# Mutating a nanobody against a DUF1844 protein

The target is a DUF1844 domain-containing protein from Chloroflexota.

Target sequence: MSEETSNGIISEDQAVELLALFVSSAQLLMHEPAHYGPLRLLTATERLSAMMLEKATEETRPFLELAIERIPQMHVQMSDVPAYKAGLEELNAAIGDCLVRRAGLEEGASQ

Starting nanobody, numbered sequentially along its chain: EVQLVESGGGLVQPGGSLRLSCAASGRTSSIFFMGWFRQAPGQEREFVALILWSSGSADYSDSAKGRFTISRDNAKNTVYLQMNSLKPEDTGVYFCAADVKGPAFRYYWGQGTQVTVSS

The two are predicted to dock like this:
């Protein structure tokens, strides 16, 4: 049976791997300092971005590339709280821009 | 797969110091962070200190802060815990842990090293 029968941007195997990351993150955070929450969430964000990159549209790709590059750098600088917060703001602004570009796609398609 | 071997535990008087070591072997290129947890008899295993492998950024529990220092030697795949001003409450088995990047997050654990603080 084919592993890849969908036109989706990620496969079912990739989606299940991401679910495993979320569930395991929740379990581990019961034992870790609370500020490791962003670390686990951004690691999952980086992983999903890498999974999506091959089939991503031009509207989405800039965010994916940013996440893959910046998240590891942010983890290296985690003890520098102002720099870490600035990185979060950068990622948040970039995903916001991505959503705006994608909304333009939906508007164009409906026309 | 990662194997972890702890050393450095022992018996020490209150106020004393110990240095724990944990050497990682196997597929160590996937290590995300390493650290130390401890378990006293009848209690749950508790966080002591963690260090991010790539950056050296460290975090400590409230009970460890100011007394314990975690450090790493990337070339030797080894993490250290310098424990100063030890108290009887620090008594327990100290486990090395490594978070290894894979399909899911999970800790690999060492077998533990006993630390006993008593007069």
């Amino acid at each position: 049976m084919s592993e890849e029968t969908s036109n989706g941007i990620i496969s079912e195997d990739q989606a299940v791997e991401l679910l495993a990351l979320f569930v395991s993150s929740a379990q581990l955070l019961m034992h870790e300092p609370a500020h490791y929450g962003p670390l686990r969430l951004l690691t999952a964000t980086e992983r999903l971005s890498a999974m999506m990159l091959e089939k991503a549209t031009e509207e989405t790709r800039p965010f994916l590339e940013l996440a893959i590059e910046r998240i590891p750098q942010m983890h290296v600088q985690m003890s520098d709280v102002p720099a870490y917060k600035a990185g979060l703001e950068e990622l948040n602004a970039a995903i916001g821009d991505c959503l705006v570009r994608r909304a333009g796609l939906e508007e164009g398609a409906s026309q | 797969e990662v194997q972890l071997v702890e050393s450095g535990g022992g018996l020490v008087q209150p106020g004393g110091s110990l240095r724990l070591s944990c050497a990682a072997s196997g597929r160590t290129s996937s290590i995300f962070f390493m650290g130390w947890f401890r378990q006293a008899p009848g209690q749950e295993r508790e966080f002591v200190a963690l260090i991010l492998w790539s950056s050296g950024s460290a975090d400590y529990s409230d009970s460890a802060k100011g007394r314990f220092t975690i450090s790493r030697d990337n070339a030797k795949n080894t993490v250290y815990l310098q424990m100063n001003s030890l108290k009887p409450e620090d008594t327990g088995v100290y486990f090395c842990a490594a978070d290894v990047k894979g399909p899911a997050f999970r800790y690999y654990w060492g077998q533990g090293t006993q630390v006993t603080v008593s007069s």

All structures and binding changes here are computational predictions, not measurements.

## Step 1

The starting binder is the first reference. Its Ser55 in CDR2 touches target Val76, and its Gly102 in CDR3 makes a backbone hydrogen bond to target Arg47. Is binding diminished by Ser55→Leu with Gly102→Trp?

Yes, predicted binding is diminished, and both mutations are dropped. No reliable pose emerges, but tryptophan may distort a loop that depends on glycine's flexibility.

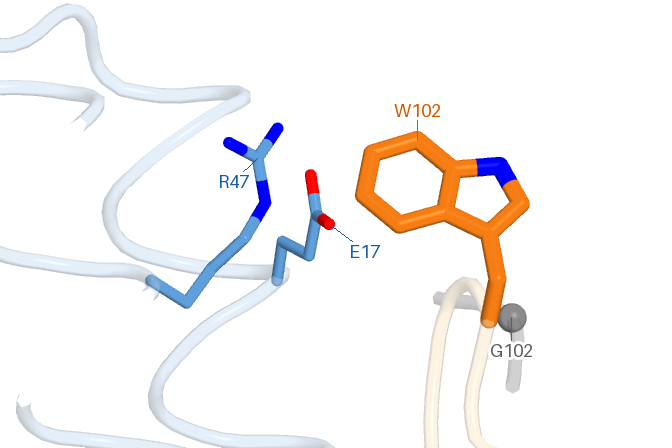
Gly102→Trp, with the old residue gray, the new one orange, and target Glu17 and Arg47 blue. Throughout, dashed lines are the polar contacts of just the one model drawn; the discussion ignores those that don't recur across predictions.

## Step 2

Binder Asp59 in CDR2 touches target Pro33 and hydrogen-bonds to His35 and Tyr36. Is Asp59→Gln, with Gly102→Ser at the Arg47 contact, harmful or helpful to the complex?

Harmful, by prediction, so the reference stands. The new contacts are uncertain, and either mutation could be responsible.

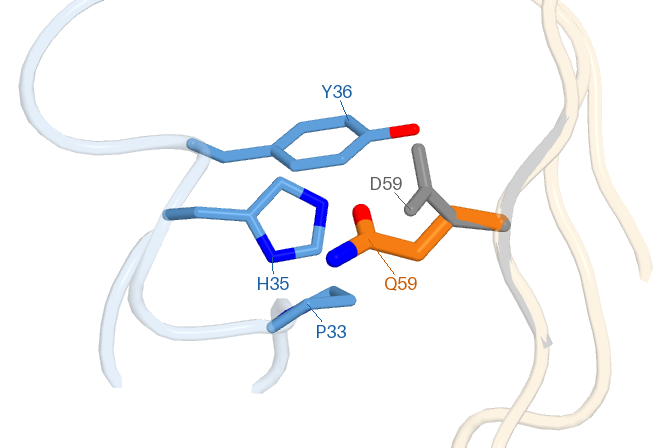
Asp59→Gln overlaid on the reference pose, with target Pro33, His35 and Tyr36.

## Step 3

Binder Phe33 in CDR1 rests against target Tyr36, while Ala58 in CDR2 makes no lasting contact. Can Phe33→Met with Ala58→Arg be regarded as beneficial?

No, the pair is predicted to be inconsequential and is not kept. Met33 still meets Tyr36 and Arg58 finds no steady partner, suggesting that a flexible hydrophobic chain can replace the ring.

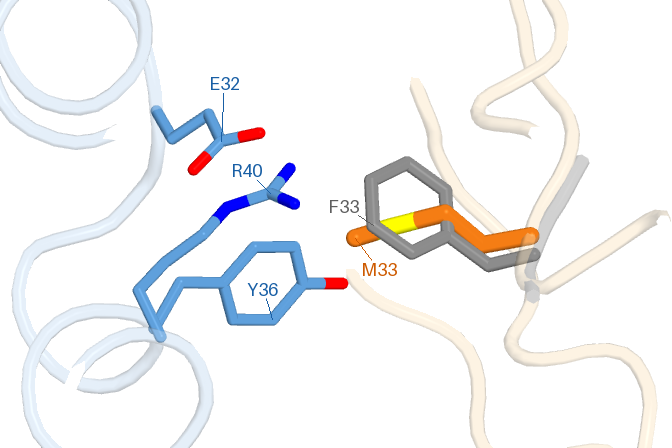
Phe33→Met with target Glu32, Tyr36 and Arg40.

## Step 4

Is binding diminished when Phe33→Lys and Ser55→His alter the binder residues touching target Tyr36 and Val76, respectively?

Yes, modelled binding falls, and neither is retained. With no dependable structure, one guess is that lysine's charge suits this packing site less well than phenylalanine or methionine does.

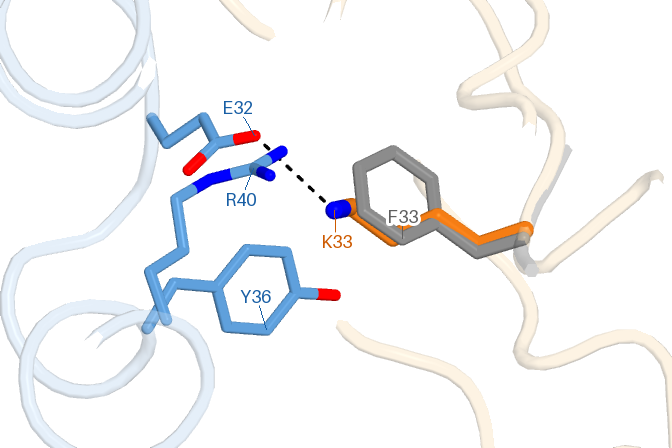
Phe33→Lys with target Glu32, Tyr36 and Arg40.

## Step 5

Binder Ser54 in CDR2 grazes target Val76, and Asp99 in CDR3 forms a salt bridge with target Arg40. Is Ser54→Ala with Asp99→His harmful or helpful?

The pair is computed to be harmful and is discarded. Its pose is unresolved, but a mostly neutral histidine would probably forfeit the salt bridge.

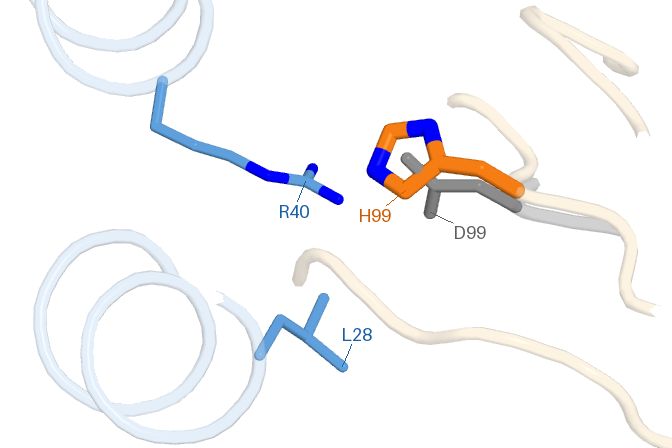
Asp99→His with target Leu28 and Arg40.

## Step 6

Binder Pro103 in CDR3 lies against target Glu17, while Ser54 skims target Val76 and Asp59 bonds to target His35 and Tyr36. Can Ser54→Trp, Asp59→Asn and Pro103→Ile be considered beneficial?

No, they are predicted to be detrimental, leaving the reference unchanged. Added bulk or lost proline rigidity might matter, but there are no trustworthy contacts to judge by.

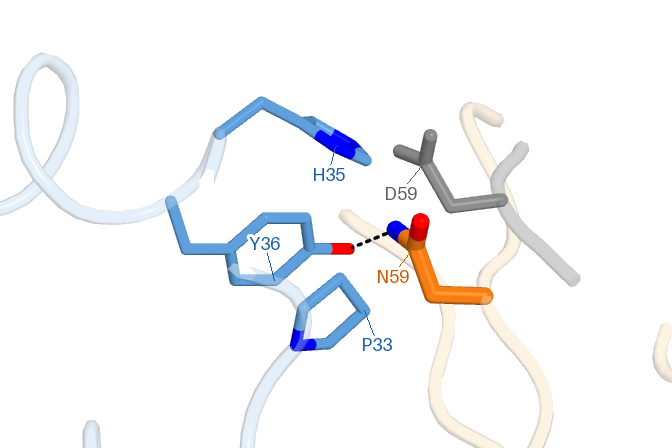
Asp59→Asn with target Pro33, His35 and Tyr36.

## Step 7

Binder Asp99 and Gly102 hold target Arg40 and Arg47, respectively. Does Asp99→Glu with Gly102→Trp diminish binding?

Yes, expected binding is diminished, and the pair is set aside. The geometry is uncertain. Glutamate keeps the charge, so its extra length or the tryptophan, shared with step 1, may be the problem.

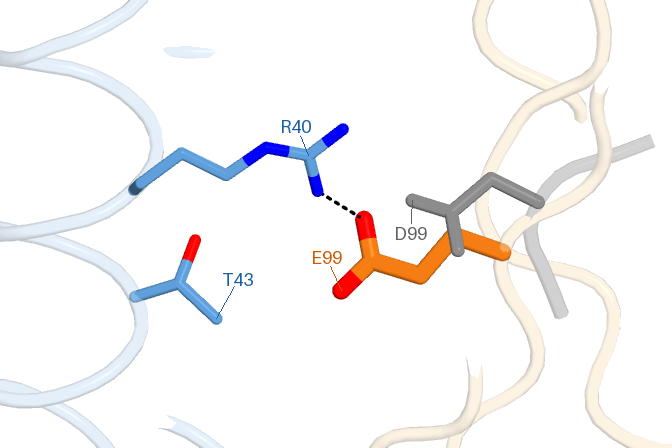
Asp99→Glu with target Arg40 and Thr43.

## Step 8

Binder Leu50 in CDR2 sits against target Tyr36, which also hydrogen-bonds to binder Asp59. Do Leu50→Asp and Asp59→Leu harm or help the complex?

They harm it in the model and are rejected. No clear pose results, but the swap plausibly buries a charge at position 50 while removing hydrogen bonds at 59.

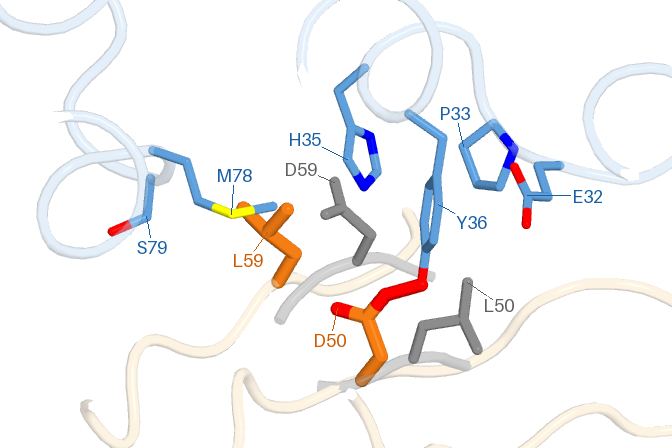
Asp59→Leu and Leu50→Asp, with target residues including His35 and Tyr36.

## Step 9

In the binder's CDR3, Pro103 meets target Glu17, and Tyr107 touches target Leu28 and hydrogen-bonds to Glu32. Is Pro103→Ser with Tyr107→Asp beneficial for engaging the target?

No, the computed effect is detrimental, and the reference holds. Although the contacts are unresolved, Asp107 may repel Glu32 and fall short of Leu28.

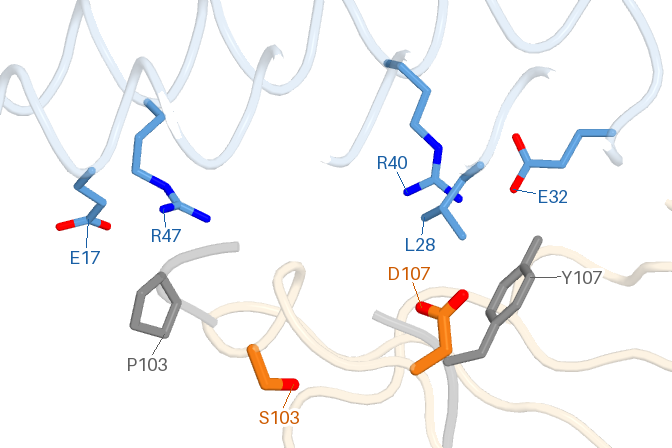
Tyr107→Asp and Pro103→Ser overlaid on the reference pose, with target residues including Glu17, Leu28 and Glu32.

## Step 10

Binder Leu52 in CDR2 contacts target Met78. Is binding diminished by Leu52→Ile, combined with Asp59→Leu beside target His35 and Tyr36 and Pro103→Lys beside target Glu17?

Yes, predicted binding weakens, and all three are dropped. The binder cannot be placed reliably, though Leu59, as in step 8, offers no side-chain hydrogen bonds, which may contribute.

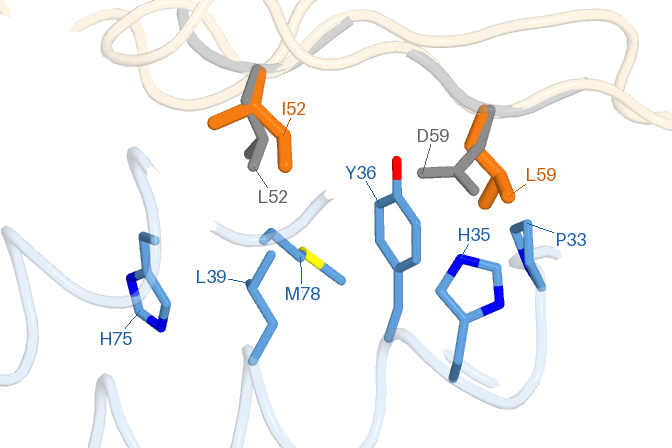
Asp59→Leu and Leu52→Ile overlaid on the reference pose, with target residues including His35, Tyr36 and Met78.

## Step 11

In CDR3, binder Ala104 touches target Ala20. Its neighbour Phe105 nestles among target Leu21, Ser25, Leu28, Arg40 and Thr43, with a backbone hydrogen bond to Ser24. Is Ala104→Gly with Phe105→Lys harmful or helpful?

Harmful, the model predicts, so neither stays. No convincing pose is found, but both mutations likely remove hydrophobic packing against the target's helices.

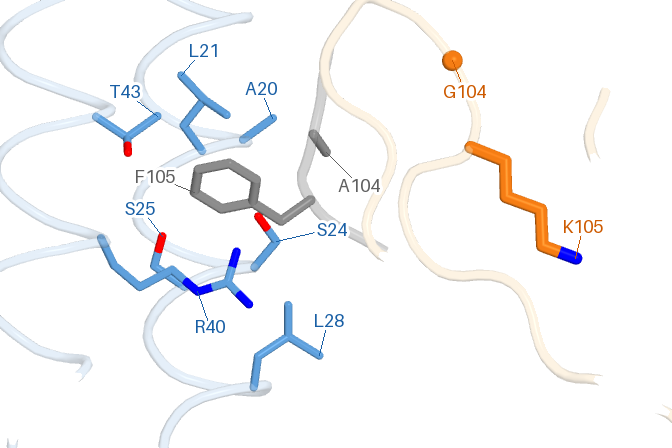
Phe105→Lys and Ala104→Gly overlaid on the reference pose, with target residues including Ala20, Leu21 and Arg40.

## Step 12

Binder Asp99 pairs with target Arg40, and Phe105 fills the adjoining site. Can Asp99→Tyr with Phe105→Asp be regarded as beneficial?

No, it is predicted to be detrimental and goes no further. The arrangement is uncertain, but losing both a salt bridge and aromatic packing is a likely cause.

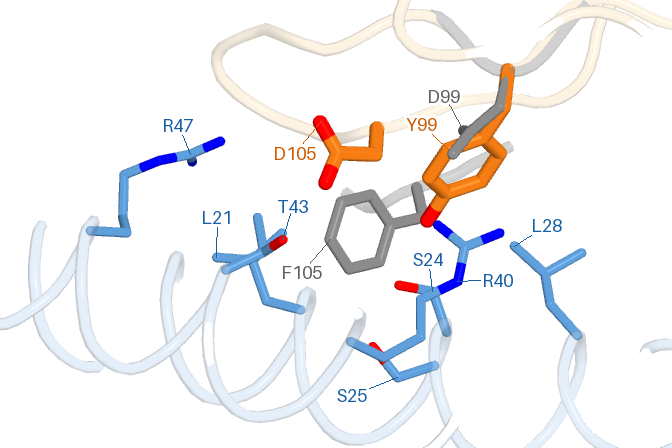
Phe105→Asp and Asp99→Tyr overlaid on the reference pose, with target residues including Leu21, Arg40 and Thr43.

## Step 13

Binder Phe32 in CDR1 leans on target Leu39, and Leu50 on target Tyr36. Is binding diminished in the variant with Phe32→Val and Leu50→Asp?

Yes, computed binding is diminished, and the starting design remains the reference. Without a settled pose, valine's shorter reach and the acid at position 50 are both suspects.

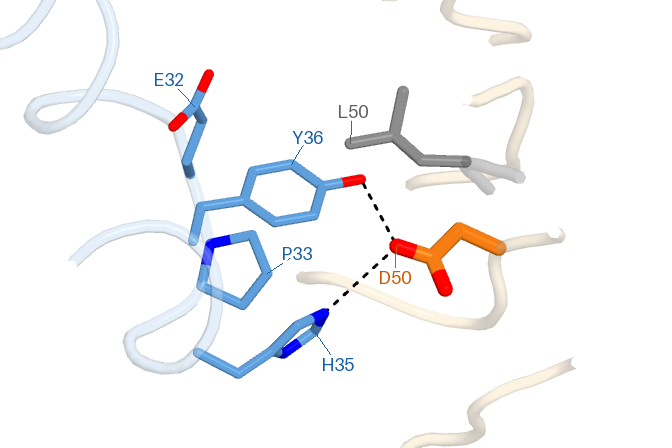
Leu50→Asp with target Glu32, Pro33, His35 and Tyr36.

## Step 14

Binder Ser29 in CDR1 has no steady partner, Asp59 bonds to target His35 and Tyr36, and Tyr107 meets target Leu28 and Glu32. Are Ser29→Asp, Asp59→Gln and Tyr107→Lys harmful or helpful?

Helpful, by prediction, and this variant becomes the reference. Lys107 still touches Leu28 and forms a salt bridge with Glu32, although it lies near the like charge of target Arg40. Gln59 packs against target His35 and Met78, hydrogen-bonding to the latter's backbone, while Asp29 makes no stable contact. In the binder's framework, Phe37 gains contact with Tyr36, and Phe47 with His35 and Tyr36.

Charge pairing with Glu32 would fit both this gain and the loss with Asp107 in step 9, but no mutation is tested alone. Gln59's presence here also shifts suspicion for step 2 toward Gly102→Ser.

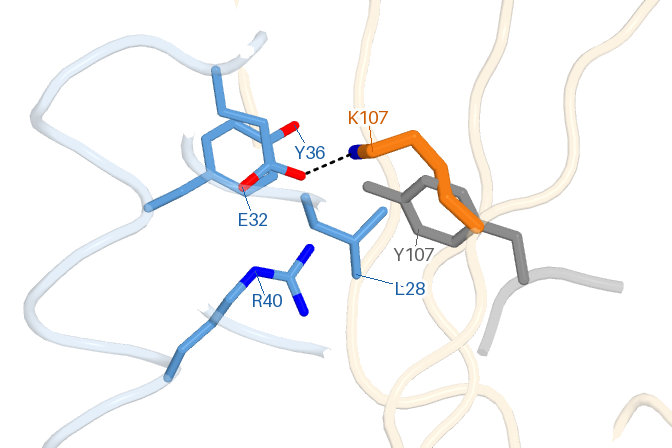
Tyr107→Lys with target Leu28, Glu32, Tyr36 and Arg40.

## Step 15

In this reference, binder Phe33 and Leu50 both touch target Tyr36 and Leu39, and Leu50 also reaches target Met78. Can Phe33→Met with Leu50→Asn be regarded as beneficial?

Yes, the predicted benefit is large, and both join the reference. Met33 preserves the ring's contacts, while Asn50 stays against Tyr36 and hydrogen-bonds to target His35. Binder Phe32 regains Leu39, though Phe37 leaves Tyr36, and binder Ser57 and Gln59 lose hydrogen bonds to the backbones of target Val76 and Met78.

Asparagine may suit this spot by offering a hydrogen bond without aspartate's charge. The roughly neutral result with Met33 in step 3 hints that Asn50 matters more, but that background differs, so the credit belongs to the pair.

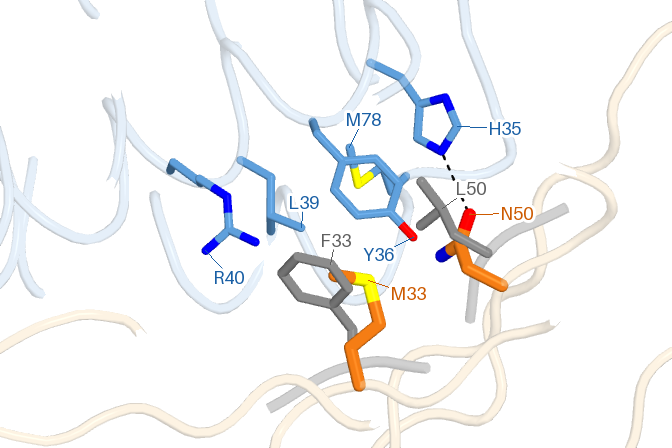
Leu50→Asn and Phe33→Met, with target residues including His35, Tyr36 and Leu39.

## Step 16

Binder Gln59 touches target His35 and Met78, Gly102 bonds to target Arg47, and Lys107 pairs with target Glu32. Is binding diminished by Gln59→Asp, Gly102→Ser and Lys107→Phe?

Yes, predicted binding is greatly diminished, and none is kept. Asp59 recovers its hydrogen bonds to His35 and Tyr36, but Ser102 loses Arg47, and Phe107 retains only target Leu28. Binder Asn50 also loses its bond to His35. Giving up these polar links together probably outweighs what Asp59 restores.

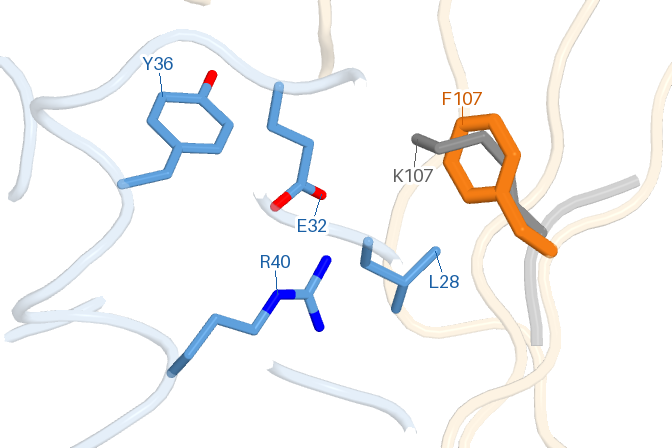
Lys107→Phe with target Leu28, Glu32, Tyr36 and Arg40.

## What does this target want from a binder?

The best design comes from step 15 and carries Ser29→Asp, Phe33→Met, Leu50→Asn, Asp59→Gln and Tyr107→Lys. It is predicted to bind far better than the start, with moderate confidence in its modelled interface.

Final sequence: EVQLVESGGGLVQPGGSLRLSCAASGRTDSIFMMGWFRQAPGQEREFVANILWSSGSAQYSDSAKGRFTISRDNAKNTVYLQMNSLKPEDTGVYFCAADVKGPAFRKYWGQGTQVTVSS

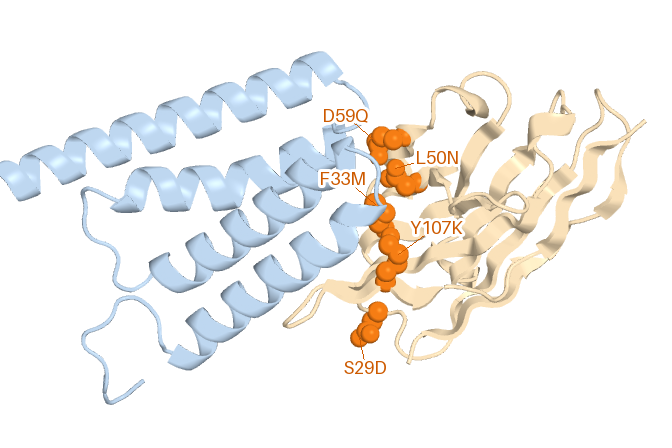
The final complex, with the target pale blue, the binder pale orange and the mutated side chains as orange spheres.

In CDR3, the predictions favor aromatic Phe105 against the target's helices, the short acid Asp99 at target Arg40, glycine at 102 beside target Arg47, and positive Lys107 at target Glu32. Around target His35, Tyr36, Leu39 and Met78, they favor hydrophobic binder residues at 32, 33, 47 and 52, with neutral amides at 50 and 59.

They disfavor variants with an acid at binder position 50 or 107, lysine at 33, leucine at 59, a charge at 105, or a replacement for Asp99 or Gly102. Because every step combines mutations, each of these single-position preferences remains an inference.